Reading mutations in a minibinder against isoleucine–tRNA ligase

The target is isoleucine–tRNA ligase from Lachnospiraceae bacterium, possibly a single domain of it.

Target sequence: MSREDLLIESAQMEGYVSENDNGITVVLDTNLSEELLEEGFVREIISKVQTMRKEAGFEVMDKIEITYEGTEKAETVFAANAGTIGDETLALSVKKTAPAGYVKEWKINGENVTLGVERV

Starting binder sequence: SRRRFLREARRMLRDFRAAARRGRGVLTYNAIDFIGLMQVVERFEEQGALGDADEYELFLMFRSLPPSLRRLLKRAYRKGRAAVRAQQ

A model of the two together, with the target as the first chain:
């Protein structure tokens, strides 16, 4: 195996993590496209909002308003995905403004994000 | 996305079930889809029925897996999240 082949094989193994138990191995590919990373970030946001709805005691079908502030990267994701976030959390609005209502600070994929949810 | 994610999540769960029946397997997935599935599972386990019918179906499929496999998947979830976080 040439030096170049070893470097290619080593690079291909980079970005993988695995867990094994009794003959079953799960391998996770962490060589992620920007598109997949953004999808993951959006899914985290939705998850946090759903958690906040439960913590705030909202009913399953309550409509809400979401307010947010965070790092530039986080706010870019919110702006590009506001429709999806709103649809999946029953939010009538998703706005970049001072968080209001039930407010929590989160760290999502390394980005600081403050979210507010308020029942309509 | 949501349709794509649900399709991939169901495929992963079918793969897990098949590997459990055979007693072996090497199962490879992109970390984002796997983490997404495990986030659904986590929400139902920790917070009750926080999701729609499609997500509840995923949770039920996960719960039907043998306990040892569920523990393996949770270890992979923690490791996968840590690895993705370290890139950011």
């Amino acid at each position: 195996m040439s030096r170049e082949d070893l470097l290619i094989e080593s690079a291909q193994m980079e970005g993988y993590v695995s867990e094994n138990d009794n003959g079953i191995t799960v391998v996770l590919d962490t060589n992620l496209s920007e598109e997949l990373l953004e999808e993951g970030f959006v899914r985290e946001i939705i998850s946090k909002v759903q958690t906040m709805r439960k913590e705030a005691g909202f009913e399953v079908m309550d409509k809400i308003e979401i307010t947010y502030e965070g790092t530039e990267k986080a706010e870019t994701v919110f702006a590009a995905n506001a429709g999806t976030i709103g649809d999946e959390t029953l939010a009538l609005s998703v706005k970049k403004t001072a968080p209001a209502g039930y407010v929590k600070e989160w760290k999502i994929n390394g980005e600081n994000v403050t979210l507010g949810v308020e029942r309509v | 996305s949501r349709r794509r994610f649900l399709r991939e999540a169901r495929r992963m769960l079918r793969d897990f079930r098949a590997a459990a029946r055979r007693g072996r397997g090497v199962l490879t997935y992109n970390a984002i889809d796997f983490i997404g599935l495990m986030q659904v599972v986590e929400r139902f386990e920790e917070q009750g029925a926080l999701g729609d019918a499609d997500e509840y179906e995923l949770f039920l499929m996960f719960r039907s897996l043998p306990p040892s496999l569920r523990r393996l998947l949770k270890r992979a979830y923690r490791k996968g999240r840590a690895a993705v976080r370290a890139q950011q």

Every structure here is a computed model, and the effect of each sequence change is inferred from how a structure prediction model rates the interface, not from any measurement.

1. Is binding to the target worse or better with A31→W + L50→M, compared with the template (the best design so far, here the starting one)? Worse, by prediction. Binder residue 31 opens helix 2, where alanine rests on target T30 and shares a backbone hydrogen bond with target D29. Tryptophan keeps both and also reaches target L28 and L32. Residue 50, in a loop, goes from a faint brush with target Q50 and K54 to a firmer contact with K54. Elsewhere, binder N30 leaves target L36, Q47 loses its hydrogen bond to T51, and L69 leaves I24. Perhaps so large a side chain at 31 disturbs its neighbors, but the pair can't be split. The template stays as it was.

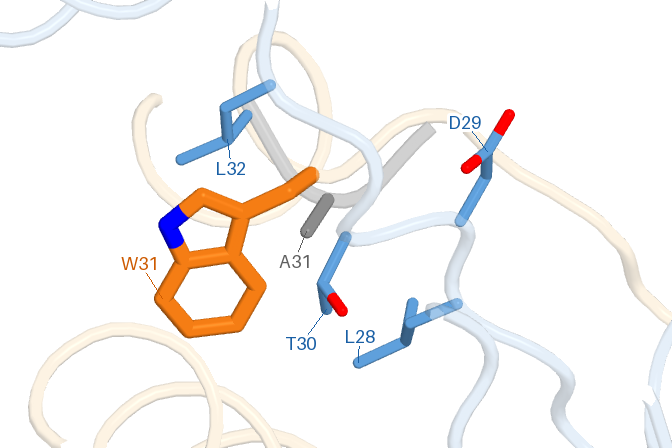
The A31→W mutation, with the old side chain in gray, the new one in orange and target residues L28, D29, T30 and L32 in blue. Here and below, any dashes link polar atoms that lie close in one sampled model; the discussion ignores those that don't recur across predictions.

2. What's the likely effect of V26→T + L50→F? Likely a gain in binding. Residue 26 sits on the binder's strand 1 and touches the target only lightly in either form, near T25 and V27, with E4 now close as well. The bigger shift is in the loop: leucine 50 has almost no contact, while phenylalanine lies against target R53, K54, F58, E59 and V60. A broad aromatic side chain plausibly covers more of this surface, though the gain belongs to the pair. Both mutations are carried forward into the template.

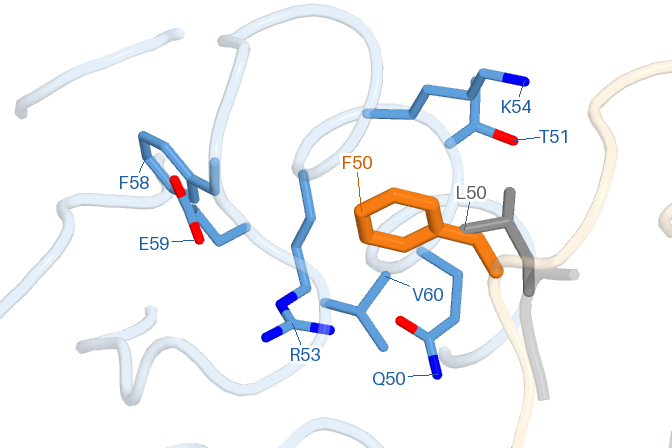
The L50→F mutation beside target residues Q50, T51, R53, K54, F58, E59 and V60.

3. If it isn't too much trouble, could you let me know whether A31→H + F34→I is likely to hurt the interaction with the target? Yes, it likely hurts it, and by a large margin. Yet the two sites, both on helix 2, look much the same. Histidine 31 keeps the backbone bond to target D29 and the contact with T30, and adds L28. Isoleucine 34 still meets L28, as phenylalanine did. Farther off, binder R2 loses its salt bridge with target E88, and N30 leaves L36. The contacts at the mutated sites don't explain so big a drop. Neither mutation is kept.

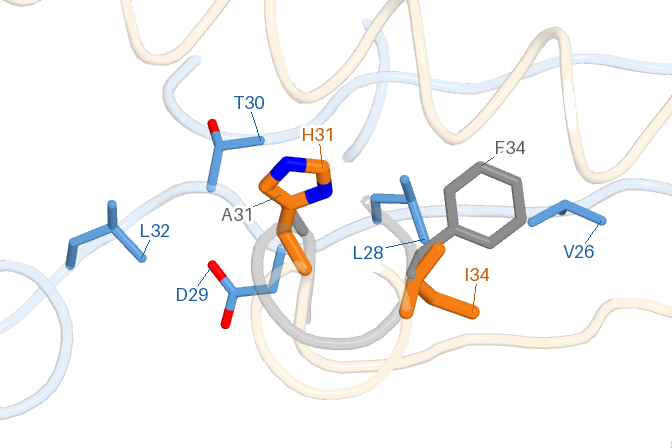
The A31→H and F34→I mutations with target residues V26, L28, D29, T30 and L32.

4. Predict the direction in which G36→T shifts affinity for the target. Downward; affinity likely drops. Glycine 36, on helix 2, has no side chain and only just comes near target R43. Threonine makes a real contact with that arginine, but the R2 salt bridge with target E88 and the N30 contact with L36 both disappear. One inference is that there is little room here, so even a modest side chain costs more than its contact returns. Glycine remains in the template.

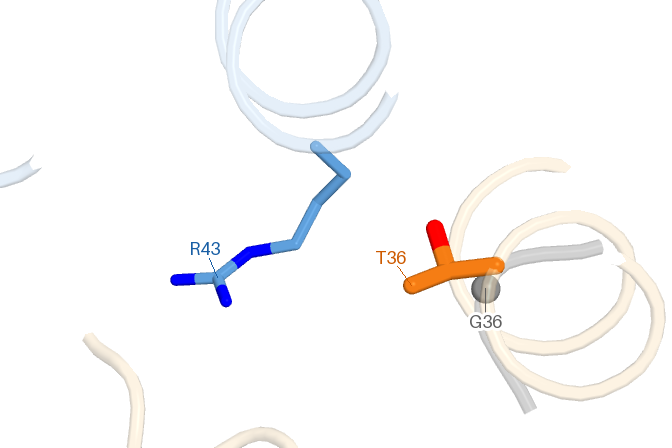
The G36→T mutation next to target residue R43.

5. I'm worried Q47→V might wreck binding. Should I be? No, it seems to leave binding alone, at least in the model. Glutamine 47, on helix 2, has a hydrogen bond to target T51, a backbone hydrogen bond to K54, and contact with K54's side chain. Valine keeps only that last contact. Losing two hydrogen bonds without a predicted penalty suggests they contribute little, or that valine's greasier contact makes up for them. With nothing gained, the template keeps glutamine.

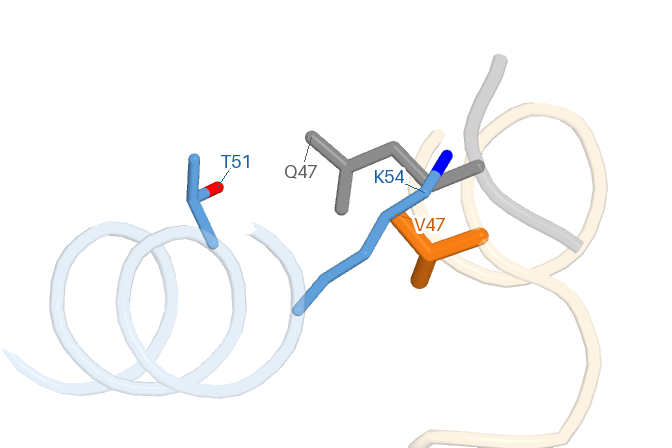
The Q47→V mutation with target residues T51 and K54.

6. What does I32→Y + Q47→S do to the binder's affinity for the target? Lowers it, and the predicted drop is large. Isoleucine 32, on helix 2, nestles against target L32, L36 and G40; tyrosine holds on to L32 alone. Serine 47 is too short to keep any steady contact, where glutamine had T51 and K54. Binder F50 also comes away from K54, and R2 from E88. Tyrosine is larger and more polar than isoleucine, so it may suit this greasy patch poorly, but serine could share the blame. The template is unchanged.

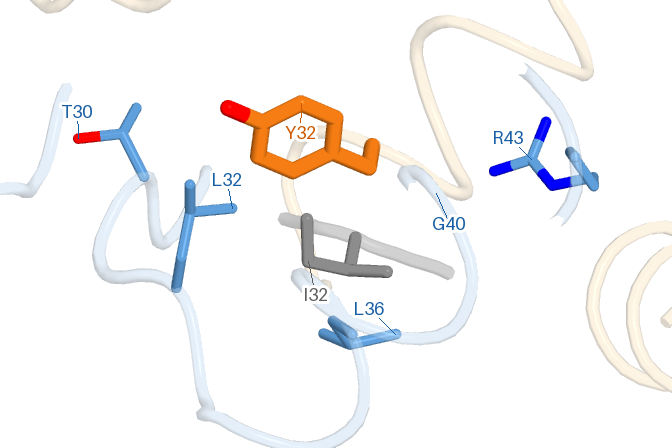
The I32→Y mutation with target residues T30, L32, L36, G40 and R43.

7. Is binding to the target worse or better with I32→R + F50→Y? Far worse, the model predicts. Arginine 32 only grazes the target leucines L32 and L36 that isoleucine held, and it comes near target R43, another positive charge. In the loop, tyrosine 50 keeps K54 but gives up R53, F58, E59 and V60. The R2 salt bridge with target E88 is gone too. A charged side chain among leucines is a likely problem, though the two mutations are not tested apart. The template keeps isoleucine and phenylalanine.

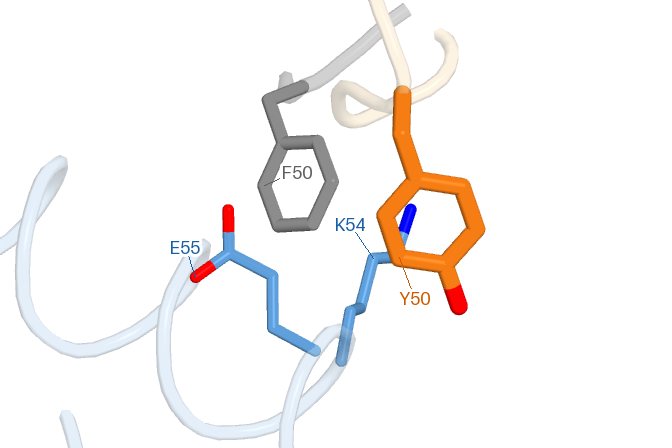
The F50→Y mutation, with the old binder laid onto the new pose, near target residues K54 and E55.

8. What's the likely effect of A31→V + F34→L? Likely no real change. Valine 31 keeps the backbone hydrogen bond to target D29 and spreads from T30 onto L28, D29 and L32. Leucine 34 stays against L28, just as phenylalanine does. Both swaps put in greasy side chains of moderate size, which may be why the site tolerates them. The extra contacts at 31 bring no predicted benefit, however, so the template stands.

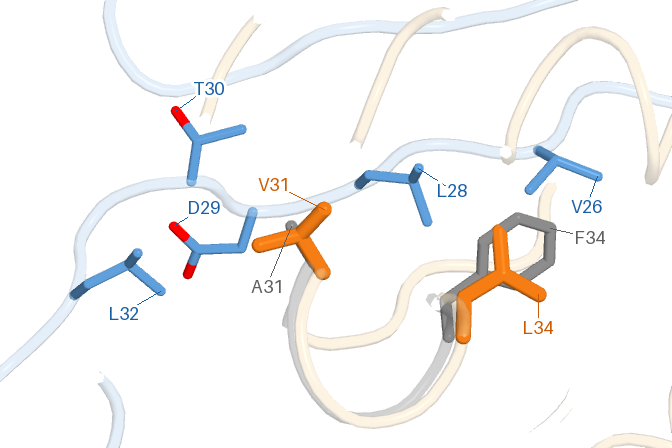
The A31→V and F34→L mutations with target residues V26, L28, D29, T30 and L32.

9. If it's not a bother, could you tell me whether N30→F is likely to hurt the interaction with the target? Yes, it likely hurts it badly. Asparagine 30, at the end of strand 1, touches target L36. Phenylalanine turns up against target D29 instead, and the salt bridges from binder R2 to E88 and from binder R4 to E39 are both lost. L69 does regain I24. A bulky aromatic side chain beside a charged aspartate is a weak match, which may be part of the reason. Asparagine stays in the template.

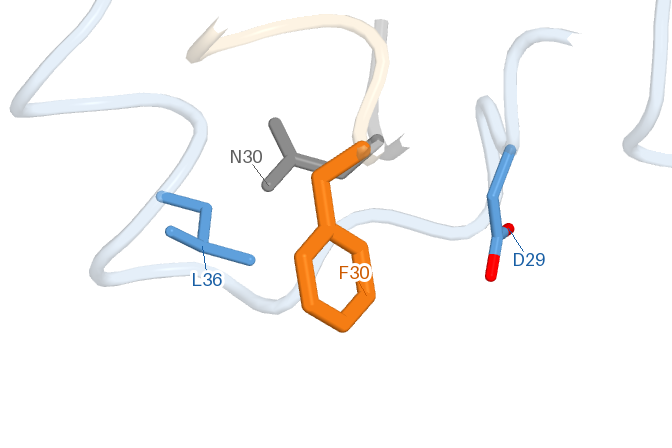
The N30→F mutation with target residues D29 and L36.

10. Predict the direction in which G36→Y + Q47→V shifts affinity for the target. Steeply downward; affinity likely drops a long way. On paper tyrosine 36 looks busy: its side chain hydrogen-bonds to the backbone of target G40 and F41 and touches G40, R43 and E44. Valine 47 keeps only K54, but that mutation alone is predicted to be neutral on this same template, so suspicion falls on tyrosine. The listed contacts don't show the cost; crowding by a large side chain where glycine sits is a reasonable guess. Neither change is adopted.

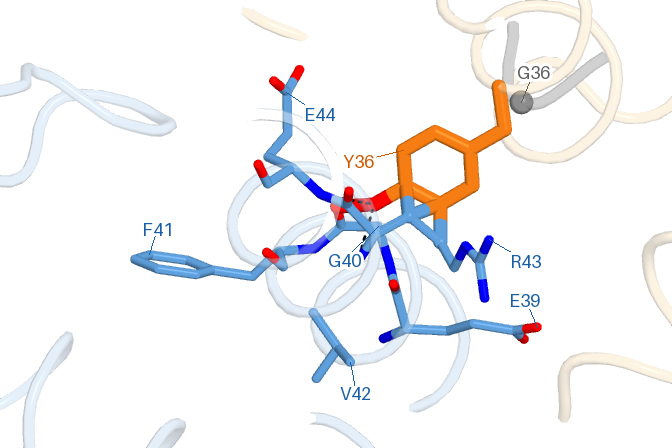
The G36→Y mutation with target residues E39, G40, F41, V42, R43 and E44.

11. I'm worried Q39→L might wreck binding, since it removes a hydrogen bond. Should I be? No, it should enhance it. Glutamine 39, on helix 2, bonds to target E44. Leucine can't, but it lies against both R43 and E44 of the target. Nearby, binder I32 gains contact with E39, and Q88 forms a hydrogen bond to K73, while V84 leaves target L32. The likely lesson is that greasy contact here is worth more than one polar bond. Leucine 39 joins the template.

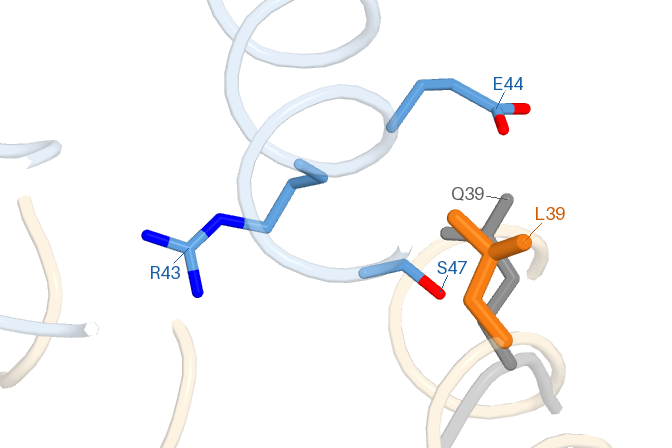
The Q39→L mutation with target residues R43, E44 and S47.

12. What does I32→L + R81→N do to the binder's affinity for the target? Lowers it, with a large predicted loss. Leucine 32 keeps target L36 and E39 but leaves target L32 and G40. On helix 4, arginine 81 has a salt bridge with target E44; asparagine, uncharged and shorter, makes no steady contact. The Q88 hydrogen bond to K73 also goes. Losing the charge pairing with E44 probably matters, but the change of shape at 32 may as well. The template keeps isoleucine and arginine.

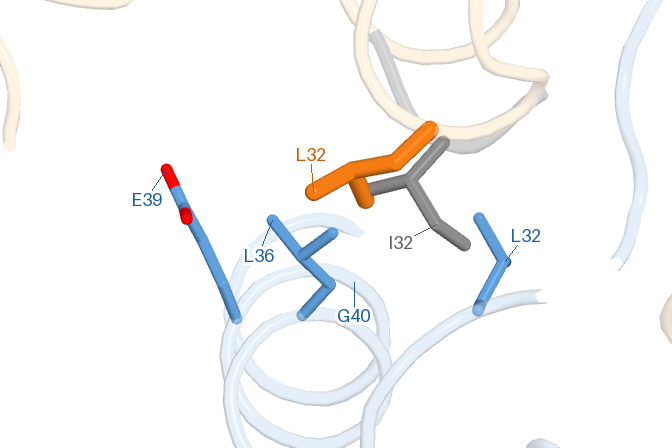
The I32→L mutation with target residues L32, L36, E39 and G40.

13. Is binding to the target worse or better with Y29→A + Q88→Y? Better, by prediction. Residue 29, on strand 1, pairs with target V27 and D29 through its backbone, and alanine keeps both bonds. At the binder's tail, glutamine 88 has one hydrogen bond, to K73. Tyrosine's side chain bonds to the backbone of target L37 and F41 and rests on L37, F41 and N109, while its own backbone bonds to K73. A side chain both aromatic and polar plausibly suits this mixed surface, though the credit is shared. Both mutations enter the template.

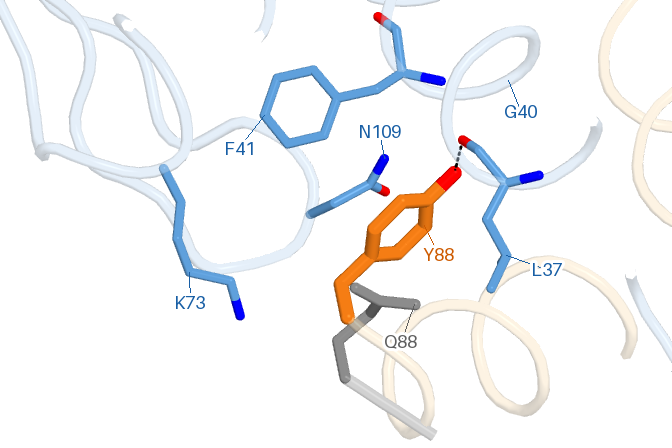
The Q88→Y mutation with target residues L37, G40, F41, K73 and N109.

14. What's the likely effect of L39→D + F50→E? Likely a loss in binding, and a large one. Leucine 39 rests on target R43, E44 and S47; aspartate gives that up and puts a negative charge near E44, also negative. Glutamate 50 keeps only a trace of V60, where phenylalanine also covers R53, K54 and E59. Repulsion at 39 and lost contact at 50 could each contribute, and this candidate can't weigh them. The template holds.

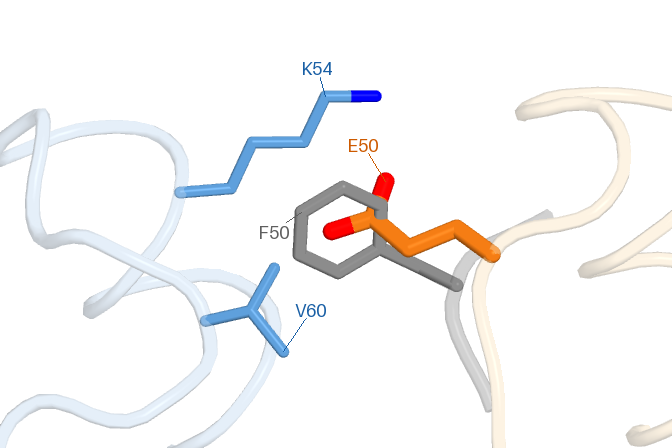
The F50→E mutation, with the old binder laid onto the new pose, near target residues K54 and V60.

15. Could you let me know, if it isn't too much trouble, whether A29→Y + L39→R is likely to hurt the interaction with the target? Yes, it likely hurts it a great deal. Tyrosine 29 keeps the same two backbone bonds to target V27 and D29. Arginine 39 forms a salt bridge with target E44, but binder R81 loses its own bridge to that residue. The contact with target R43 goes, and the new charge sits near K48, also positive. The new bridge thus seems to replace an old one instead of adding to it. Alanine and leucine stay in the template.

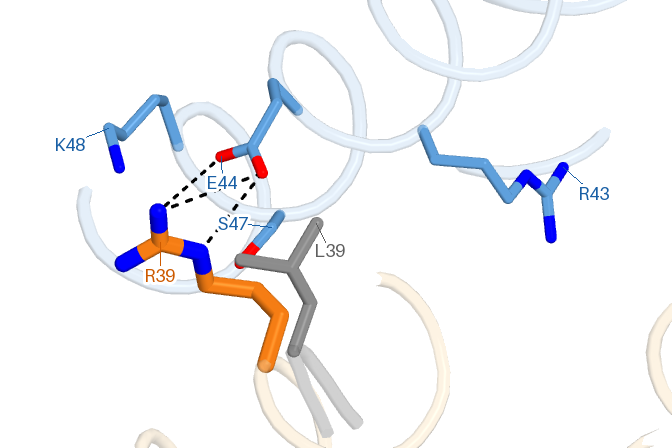
The L39→R mutation with target residues R43, E44, S47 and K48.

16. Predict the direction in which R2→M shifts affinity for the target. Neither direction; affinity is likely unchanged. Arginine 2, on helix 1, touches target E88 and forms a salt bridge with it. Methionine keeps the touch and loses the bridge, while binder D52 now brings a negative charge near E88. That the prediction holds steady suggests this bridge adds little. The template keeps arginine.

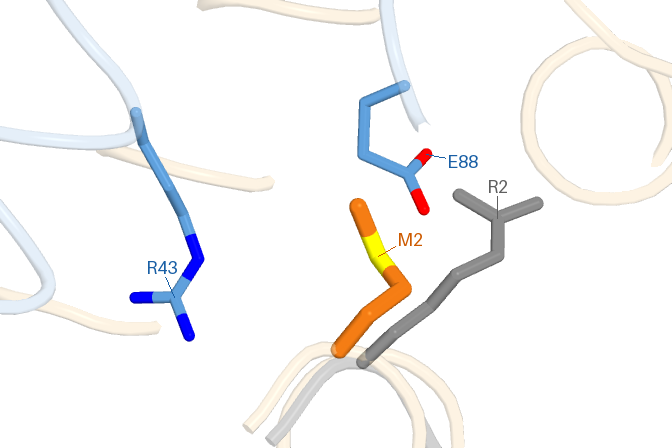
The R2→M mutation with target residues R43 and E88.

The best design overall is therefore the template reached with Y29→A + Q88→Y. It carries V26→T, Y29→A, Q39→L, L50→F and Q88→Y, and is predicted to bind far better than the starting design.

Final binder sequence: SRRRFLREARRMLRDFRAAARRGRGTLTANAIDFIGLMLVVERFEEQGAFGDADEYELFLMFRSLPPSLRRLLKRAYRKGRAAVRAQY

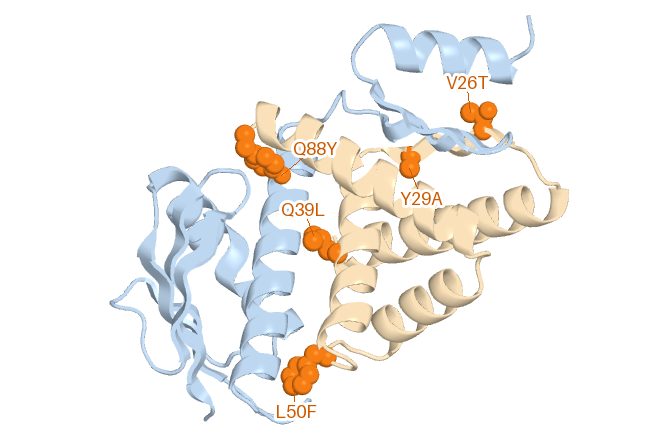
The whole final complex, with the target in pale blue, the binder in pale orange, and the side chains that differ from the start shown as orange spheres.

What does this target want from a binder? The predictions favor greasy side chains along helix 2. Position 39 has the clearest case: leucine beats glutamine on its own, and the candidates with aspartate or arginine there fall far behind, though each carries a second mutation. At 32, isoleucine sits among target L32, L36, L37 and G40, and every candidate that replaces it loses heavily, always with a partner mutation.

Aromatic side chains look useful at 50, against target R53 to V60, and at 88, against L37 and F41. Both arrived in pairs, so their separate worth is uncertain. Tyrosine at 50 fared badly, but alongside arginine at 32.

Keep position 36 as glycine, since threonine alone is predicted to hurt. Keep asparagine at 30, where phenylalanine alone costs a lot. At 31, alanine is the safe choice; valine passes, while tryptophan and histidine appear only in losing pairs.

For charge, arginine at 81 answers target E44, and R75 and K79 answer E19, though those last two are never tested. Avoid placing acids near E44 or extra positive charge near R43 and K48. Strand 1 pairs through its backbone, so position 29 can be as small as alanine. Positions 2 and 47 look forgiving: methionine and valine, respectively, change little.